Scientist: The target is an archaeal 3-isopropylmalate dehydratase small subunit: MKITGISVKLGDHINTDLIISGKHKYRTQVISELTKYVFEDLDPKLKDRLAVGSVIVAGKNFGCGSSREQAPRVLKAAGVKAIVAESFARIFFRNSVNVGLPTIVASSEYIRKVRDGDSLTIDLTEGRLFDTELGVDTKISPYPKFILDIINVGGIAEYYKKFNAFPWDVKSI

The starting minibinder is: SDDIAELLEMARDSDESAEAVFEEWIQEQSDRFSDFPDLDDESRIEYMENVVFYFFELWQELPEFREEQ

The two are predicted to dock like this:
């Protein structure tokens, strides 16, 4: 599985309130309506950059702070194809897996090299991350096949609803 | 709760892939549902979400595991 997107470079400690402010949970629960407010307190123009098909590139502890179960759903709906970071907050990482949003750990050295607006290609099958403008790639942890199958459907619950089975229950002929 | 971590470490000492270890282990966890035929689909999904998250968390912490195969 290969993902291509335009890098949107952010910093460290991008917390869930920066992704989607808690004040909006009292106004609407509709994910497509929440995408209008993504990153509004950080930079209200970021939503337009995300919408072109983006890869977020960030530093430490992406998704930290209070648990916002909607945060990875809003990012995915806003046009984020994957997130590359030095590290992720544990709860955000779990919520992203559950909705089929790829979360990729890369070295601080590589992340410093990636420029804002670069075109990135991520090969989740082979475990490669490539910046086409720099001509520089790095090794990343490949995803197991059953995780790739879950991502392709949009999450574990979506997989089960579609196939009435889990990926490991479906055998190749 | 740590049995999948033990299975992954044993796979490092053999030619068995981490995916094969997970597929075997996850099938055993899924087969437990035959002992509880009245569980609804939501409960089954929630259980497996937690199992998959636990495995994938360990997978991310042991990136070289797949390279040793």
């Amino acid at each position: 599985m290969k993902i291509t997107g335009i890098s949107v470079k952010l910093g460290d400690h991008i917390n869930t309130d920066l992704i989607i402010s808690g004040k909006h949970k009292y106004r609407t629960q509709v994910i497509s309506e929440l995408t209008k407010y993504v990153f509004e307190d950080l930079d209200p123009k970021l939503k337009d950059r995300l919408a072109v098909g983006s890869v977020i590139v960030a530093g430490k502890n992406f998704g930290c702070g209070s648990s916002r179960e909607q945060a990875p759903r809003v990012l995915k709906a806003a046009g984020v194809k994957a997130i590359v970071a030095e590290s992720f907050a544990r709860i955000f990482f779990r919520n992203s897996v559950n909705v089929g949003l790829p979360t990729i750990v890369a070295s601080s050295e590589y992340i410093r090299k990636v420029r804002d607006g670069d075109s990135l290609t991520i090969d989740l099958t082979e475990g490669r991350l490539f910046d086409t403008e720099l001509g520089v790639d790095t090794k990343i942890s490949p995803y197991p096949k059953f995780i790739l199958d879950i991502i392709n459907v949009g999450g574990i619950a979506e997989y089960y609803k579609k196939f009435n089975a889990f990926p490991w229950d479906v055998k190749s002929i | 709760s740590d049995d999948i971590a033990e299975l992954l470490e044993m796979a490092r000492d053999s030619d068995e892939s981490a995916e094969a270890v997970f597929e075997e282990w996850i099938q055993e966890q899924s087969d437990r549902f035959s002992d509880f035929p009245d569980l609804d689909d939501e409960s089954r999904i929630e259980y497996m979400e937690n199992v998959v998250f636990y495995f994938f968390e360990l997978w991310q912490e042991l990136p070289e595991f797949r390279e040793e195969q």

All structures and binding effects here are computed, not measured.

The first trial is E57Q. Binder Glu57, in helix 4, lies against target Arg90 and forms a salt bridge with it. Does the change hurt binding?

Colleague: Yes, it is predicted to hurt. Glutamine cannot keep the salt bridge, but the variant has no reliable pose, so the cause is uncertain. The starting design remains the baseline.

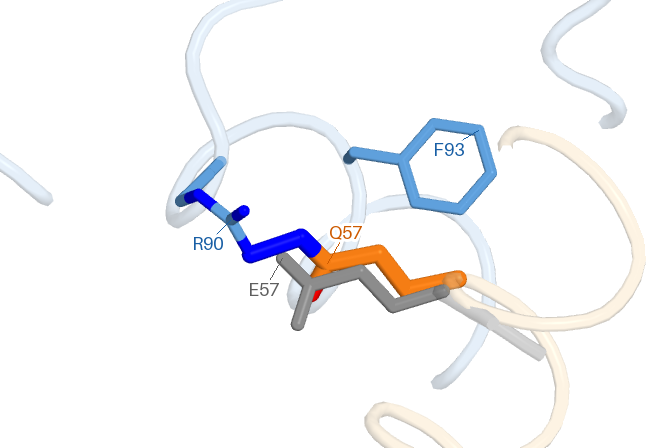
E57Q near target Arg90 and Phe93, with the old side chain gray, the new one orange and target residues blue. Only one of the repeated predictions is pictured each time, with dashes for its possible hydrogen bonds; the text goes by what most predictions agree on, which may be fewer bonds.

Scientist: Binder Pro63, in helix 4, makes no lasting target contact. Is the effect of P63Q on affinity positive, negative, or null?

Colleague: Strongly positive, by prediction. Gln63 rests on target Pro142 and the binder shifts, bringing its Phe36 against target Tyr160 and Ala165, while its Glu19 leaves target Pro144 and Lys145. Removing proline may also let the helix form more regularly. This becomes the baseline.

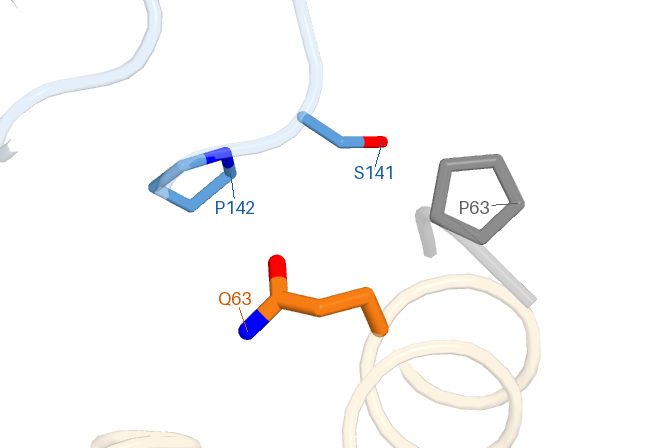
P63Q beside target Ser141 and Pro142.

Scientist: In binder helix 4, Arg44 hydrogen-bonds to target Tyr160 and Asn164, and Gln63 touches target Pro142. How does R44A/Q63R compare with the baseline?

Colleague: It probably underperforms. Ala44 still touches target Tyr160, and Arg63 target Pro142, but alanine cannot make those hydrogen bonds, and binder Phe36 loses its packing. That may explain the drop, though neither change is isolated.

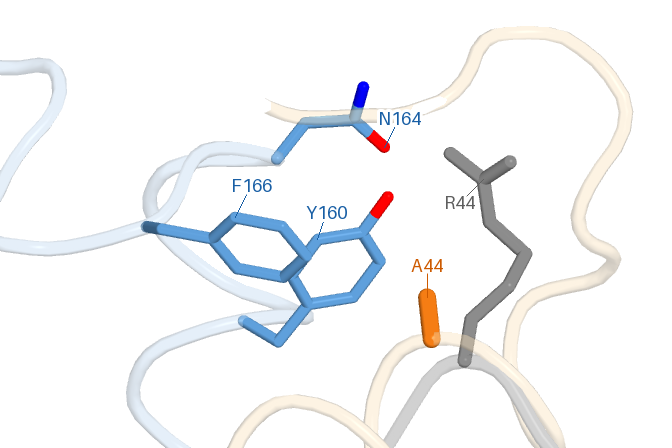
R44A with target Tyr160, Asn164 and Phe166.

Scientist: Binder Pro37, in helix 3, has no stable contact, while Val52, in helix 4, sits among target Phe146, Ile150, Ile156 and Phe166. Would ordering P37R/V52T give me a better binder?

Colleague: Yes, a better one is predicted. Arg37 hydrogen-bonds to the backbone of target Asn164, and Thr52, similar in shape to valine, keeps all those neighbours except Phe166. Binder Ser30 and Asp31 also gain hydrogen bonds to target Asp169. The new bonds may help, but neither change can claim the credit alone. Both enter the baseline.

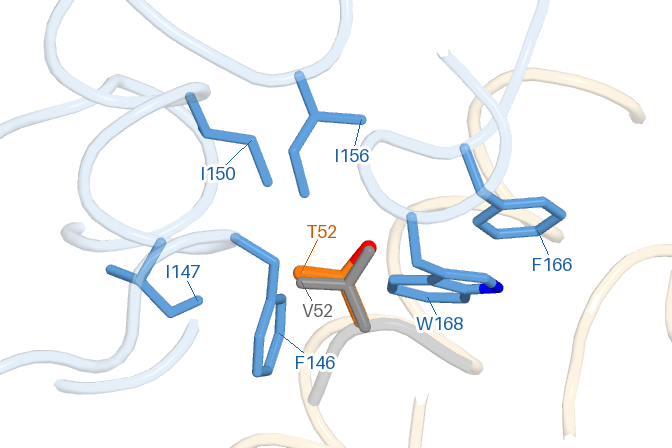
V52T among target Phe146, Ile147, Ile150, Ile156, Phe166 and Trp168.

Scientist: Binder Asn50, in helix 4, hydrogen-bonds to target Arg94. Does N50D hurt binding?

Colleague: No, predicted binding is essentially unchanged. Asp50 forms a salt bridge with that arginine, but the cost of stripping water from a charge may cancel the gain. The baseline keeps Asn50.

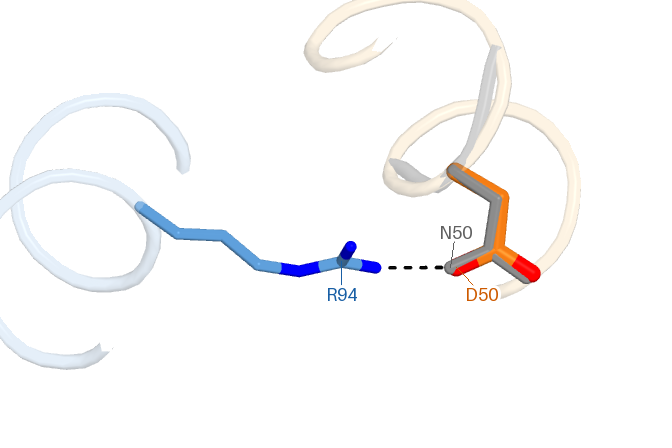
N50D beside target Arg94.

Scientist: Binder Phe22, in helix 2, leans on target Phe146, while Glu46, in helix 4, has no regular partner. Is the effect of F22L/E46R positive, negative, or null?

Colleague: Strongly negative, as computed. Leu22 still reaches target Phe146, Arg46 finds no steady partner, and the binder's loop loses its hydrogen bonds to target Asp169. Leucine may replace the aromatic ring poorly, though this pair cannot separate the causes.

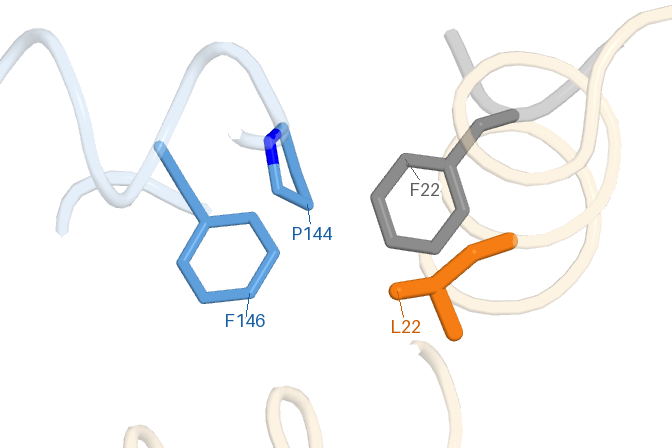
F22L near target Pro144 and Phe146.

Scientist: Binder Glu19, in helix 2, now only grazes target Pro142. Evaluate E19Q against the baseline.

Colleague: It probably underperforms. Gln19 settles against target Lys145, but binder Ile26 leaves target Phe146 and the loop's bonds to target Asp169 disappear. Glutamate's charge may suit the nearby lysine even without direct contact.

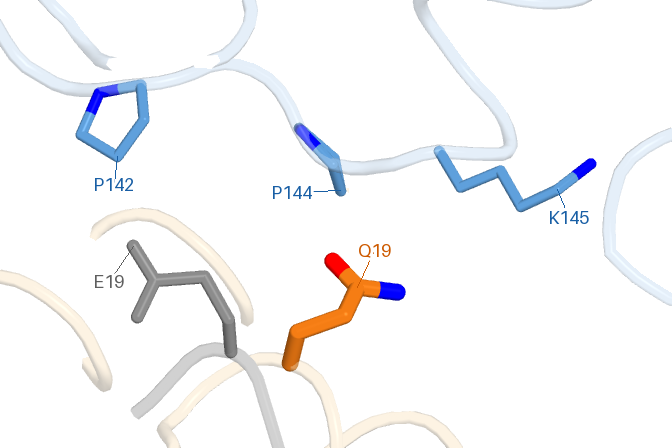
E19Q with target Pro142, Pro144 and Lys145.

Scientist: E19Q/F36I alters that same glutamate and binder Phe36, in helix 3, which lies against target Tyr160 and Phe166. Would ordering it give me a better binder?

Colleague: No, a worse one is expected. Gln19 touches target Lys145 and hydrogen-bonds to its backbone, but Ile36 loses target Tyr160 and only brushes Phe166. The new bond apparently cannot make up for what is lost.

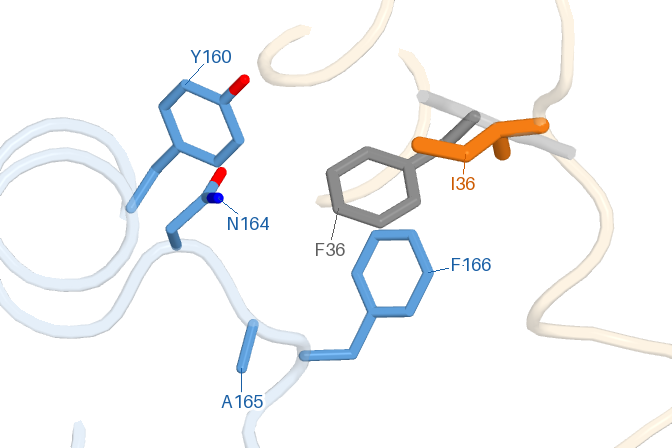
F36I with target Tyr160, Asn164, Ala165 and Phe166.

Scientist: In binder helix 2, Glu19 and Gln27 just skim target Pro142 and Trp168, respectively. Does E19Q/Q27A hurt binding?

Colleague: Yes, modelled binding weakens. Gln19 again bonds to the backbone of target Lys145, and Ala27 has no lasting contact. Every variant with Gln19 falls behind, which suggests that the negative charge matters.

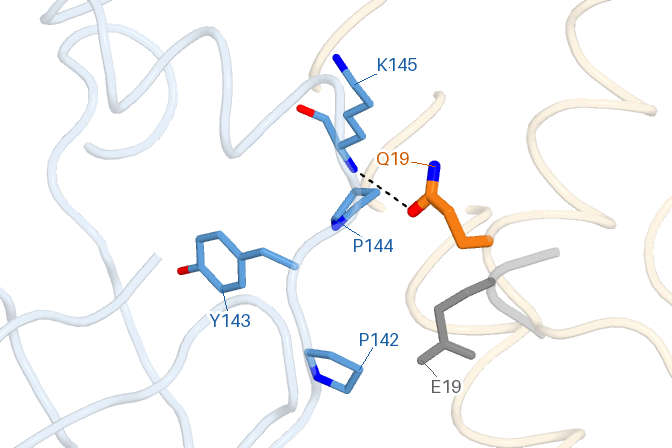
E19Q beside target Pro142, Tyr143, Pro144 and Lys145.

Scientist: F36I alone removes the binder's ring from target Tyr160 and Phe166. Is its effect positive, negative, or null?

Colleague: Negative, with a large predicted loss. Ile36 holds only target Phe166, and the loop's bonds to target Asp169 go. A shorter, branched side chain probably cannot span both rings. The contacts don't explain why the loss is milder alongside E19Q.

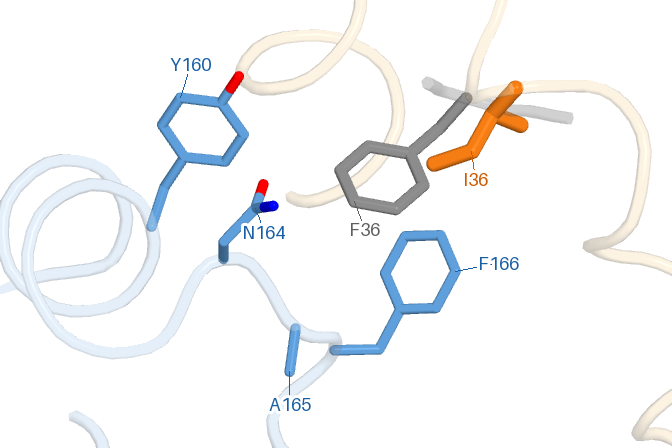
F36I near target Tyr160, Asn164, Ala165 and Phe166.

Scientist: Binder Glu57 still forms its salt bridge with target Arg90. How does E57R compare with the baseline?

Colleague: It probably matches it. Arg57 puts a positive charge near target Arg90, and binder Phe53 loses contact with that residue, so the salt bridge seems dispensable here. Why glutamine fares worse in the starting design is unclear from the contacts. Glu57 stays.

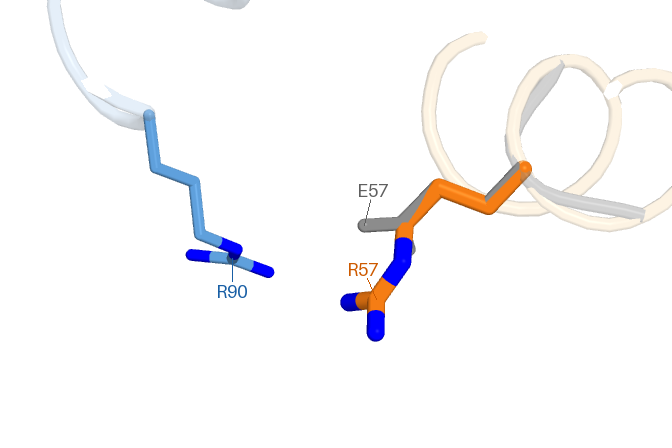
E57R beside target Arg90.

Scientist: Binder Trp25, in helix 2, makes no consistent target contact, and Asn50 bonds to target Arg94. Would ordering W25F/N50D give me a better binder?

Colleague: No, the prediction is a worse binder. Asp50 makes its salt bridge and Phe25 stays off the target, while binder Phe36 loses target Tyr160 and binder Arg37 loses its bond to target Asn164. Since N50D alone is neutral, W25F is the likely cause, perhaps because tryptophan supports the binder's own fold.

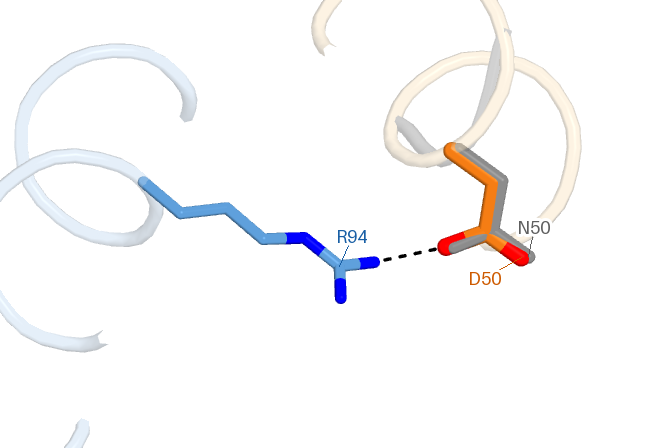
N50D with target Arg94.

Scientist: Neither binder Glu9, in helix 1, nor Glu46 steadily touches the target. Does E9D/E46R hurt binding?

Colleague: No, computed binding is about the same. Asp9 remains out of contact, and Arg46 forms a salt bridge with target Glu69 for no net gain, so neither is kept. This tolerance of Arg46 points toward F22L as the likelier problem in F22L/E46R.

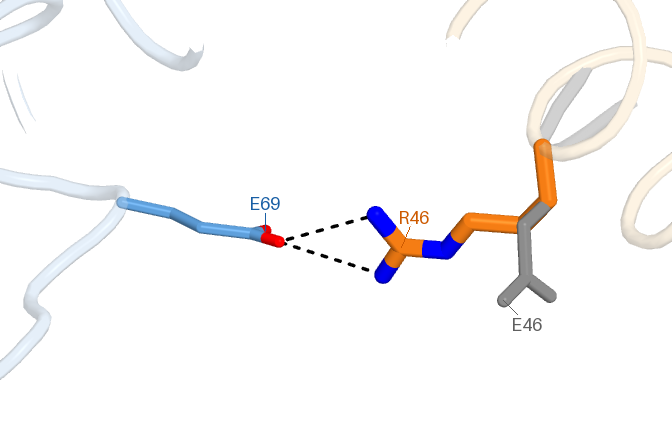
E46R beside target Glu69.

Scientist: Binder Ile26, in helix 2, touches target Phe146 and Trp168, and binder Ile45, in helix 4, touches target Ala157 and Tyr160. Is the effect of I26M/I45L positive, negative, or null?

Colleague: Sharply negative in the predictions. Both keep their partners and Leu45 adds target Ile156, but binder Asp31 and Arg37 lose their hydrogen bonds to the target. Differently shaped side chains may seat the binder less well, and either change could be responsible.

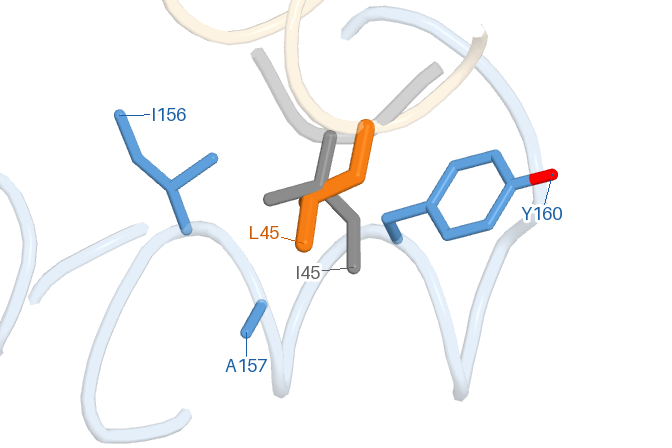
I45L with target Ile156, Ala157 and Tyr160.

Scientist: Asp31, in the binder's loop, bonds through its backbone to target Asp169 despite their like charges. Binder Thr52 nestles against target Phe146, Ile150 and Ile156. Evaluate D31Q/T52R against the baseline.

Colleague: It probably underperforms by a wide margin, and no trustworthy pose emerges. A long, charged arginine plausibly cannot fit that hydrophobic patch, although D31Q may contribute.

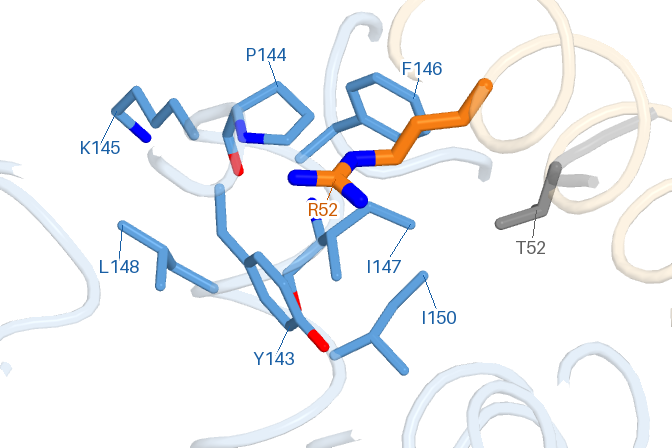
T52R laid onto the baseline's pose, with target Tyr143, Pro144, Lys145, Phe146, Ile147, Leu148 and Ile150.

Scientist: Which design is best overall?

Colleague: The one carrying P37R/V52T/P63Q, predicted to bind far better than the start: SDDIAELLEMARDSDESAEAVFEEWIQEQSDRFSDFRDLDDESRIEYMENVTFYFFELWQELQEFREEQ

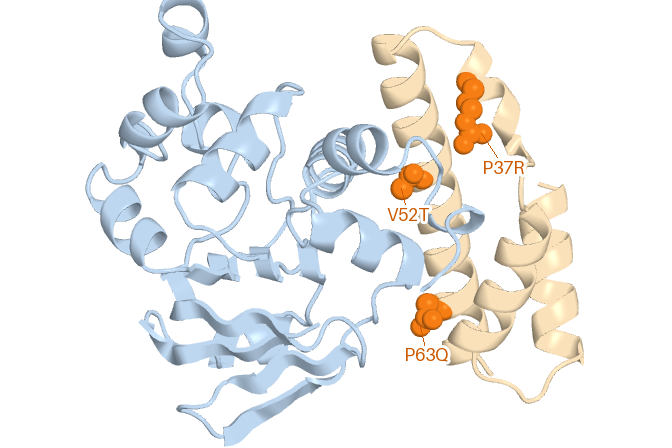
The final complex, with the target pale blue, the binder pale orange and the side chains changed by P37R/V52T/P63Q as orange spheres.

Scientist: What does this target want from a binder?

Colleague: The predictions favor a closely fitted hydrophobic face edged with hydrogen bonds. Binder helix 4 carries much of it. A compact Thr52 meets target Phe146, Ile150 and Ile156, while binder Phe53, Phe55, Phe56 and Trp59, never varied here, cover the surface around target Phe93, Tyr143 and Phe146. Glutamine is strongly favored over proline at binder position 63.

Elsewhere on the binder, they favor an aromatic ring at 36, spanning target Tyr160 and Phe166, and glutamate at 19. Paired changes suggest, less firmly, keeping Phe22, Trp25, Ile26 and Ile45, with arginines at 37 and 44 to bond to target Asn164 and Tyr160.

They argue against shrinking the aromatic side chains at 22, 25 and 36, putting a bulky charge at 52, or treating similar hydrophobic residues as interchangeable. New salt bridges to target Arg94 or Glu69 bring no predicted gain, so preserving the packing comes first.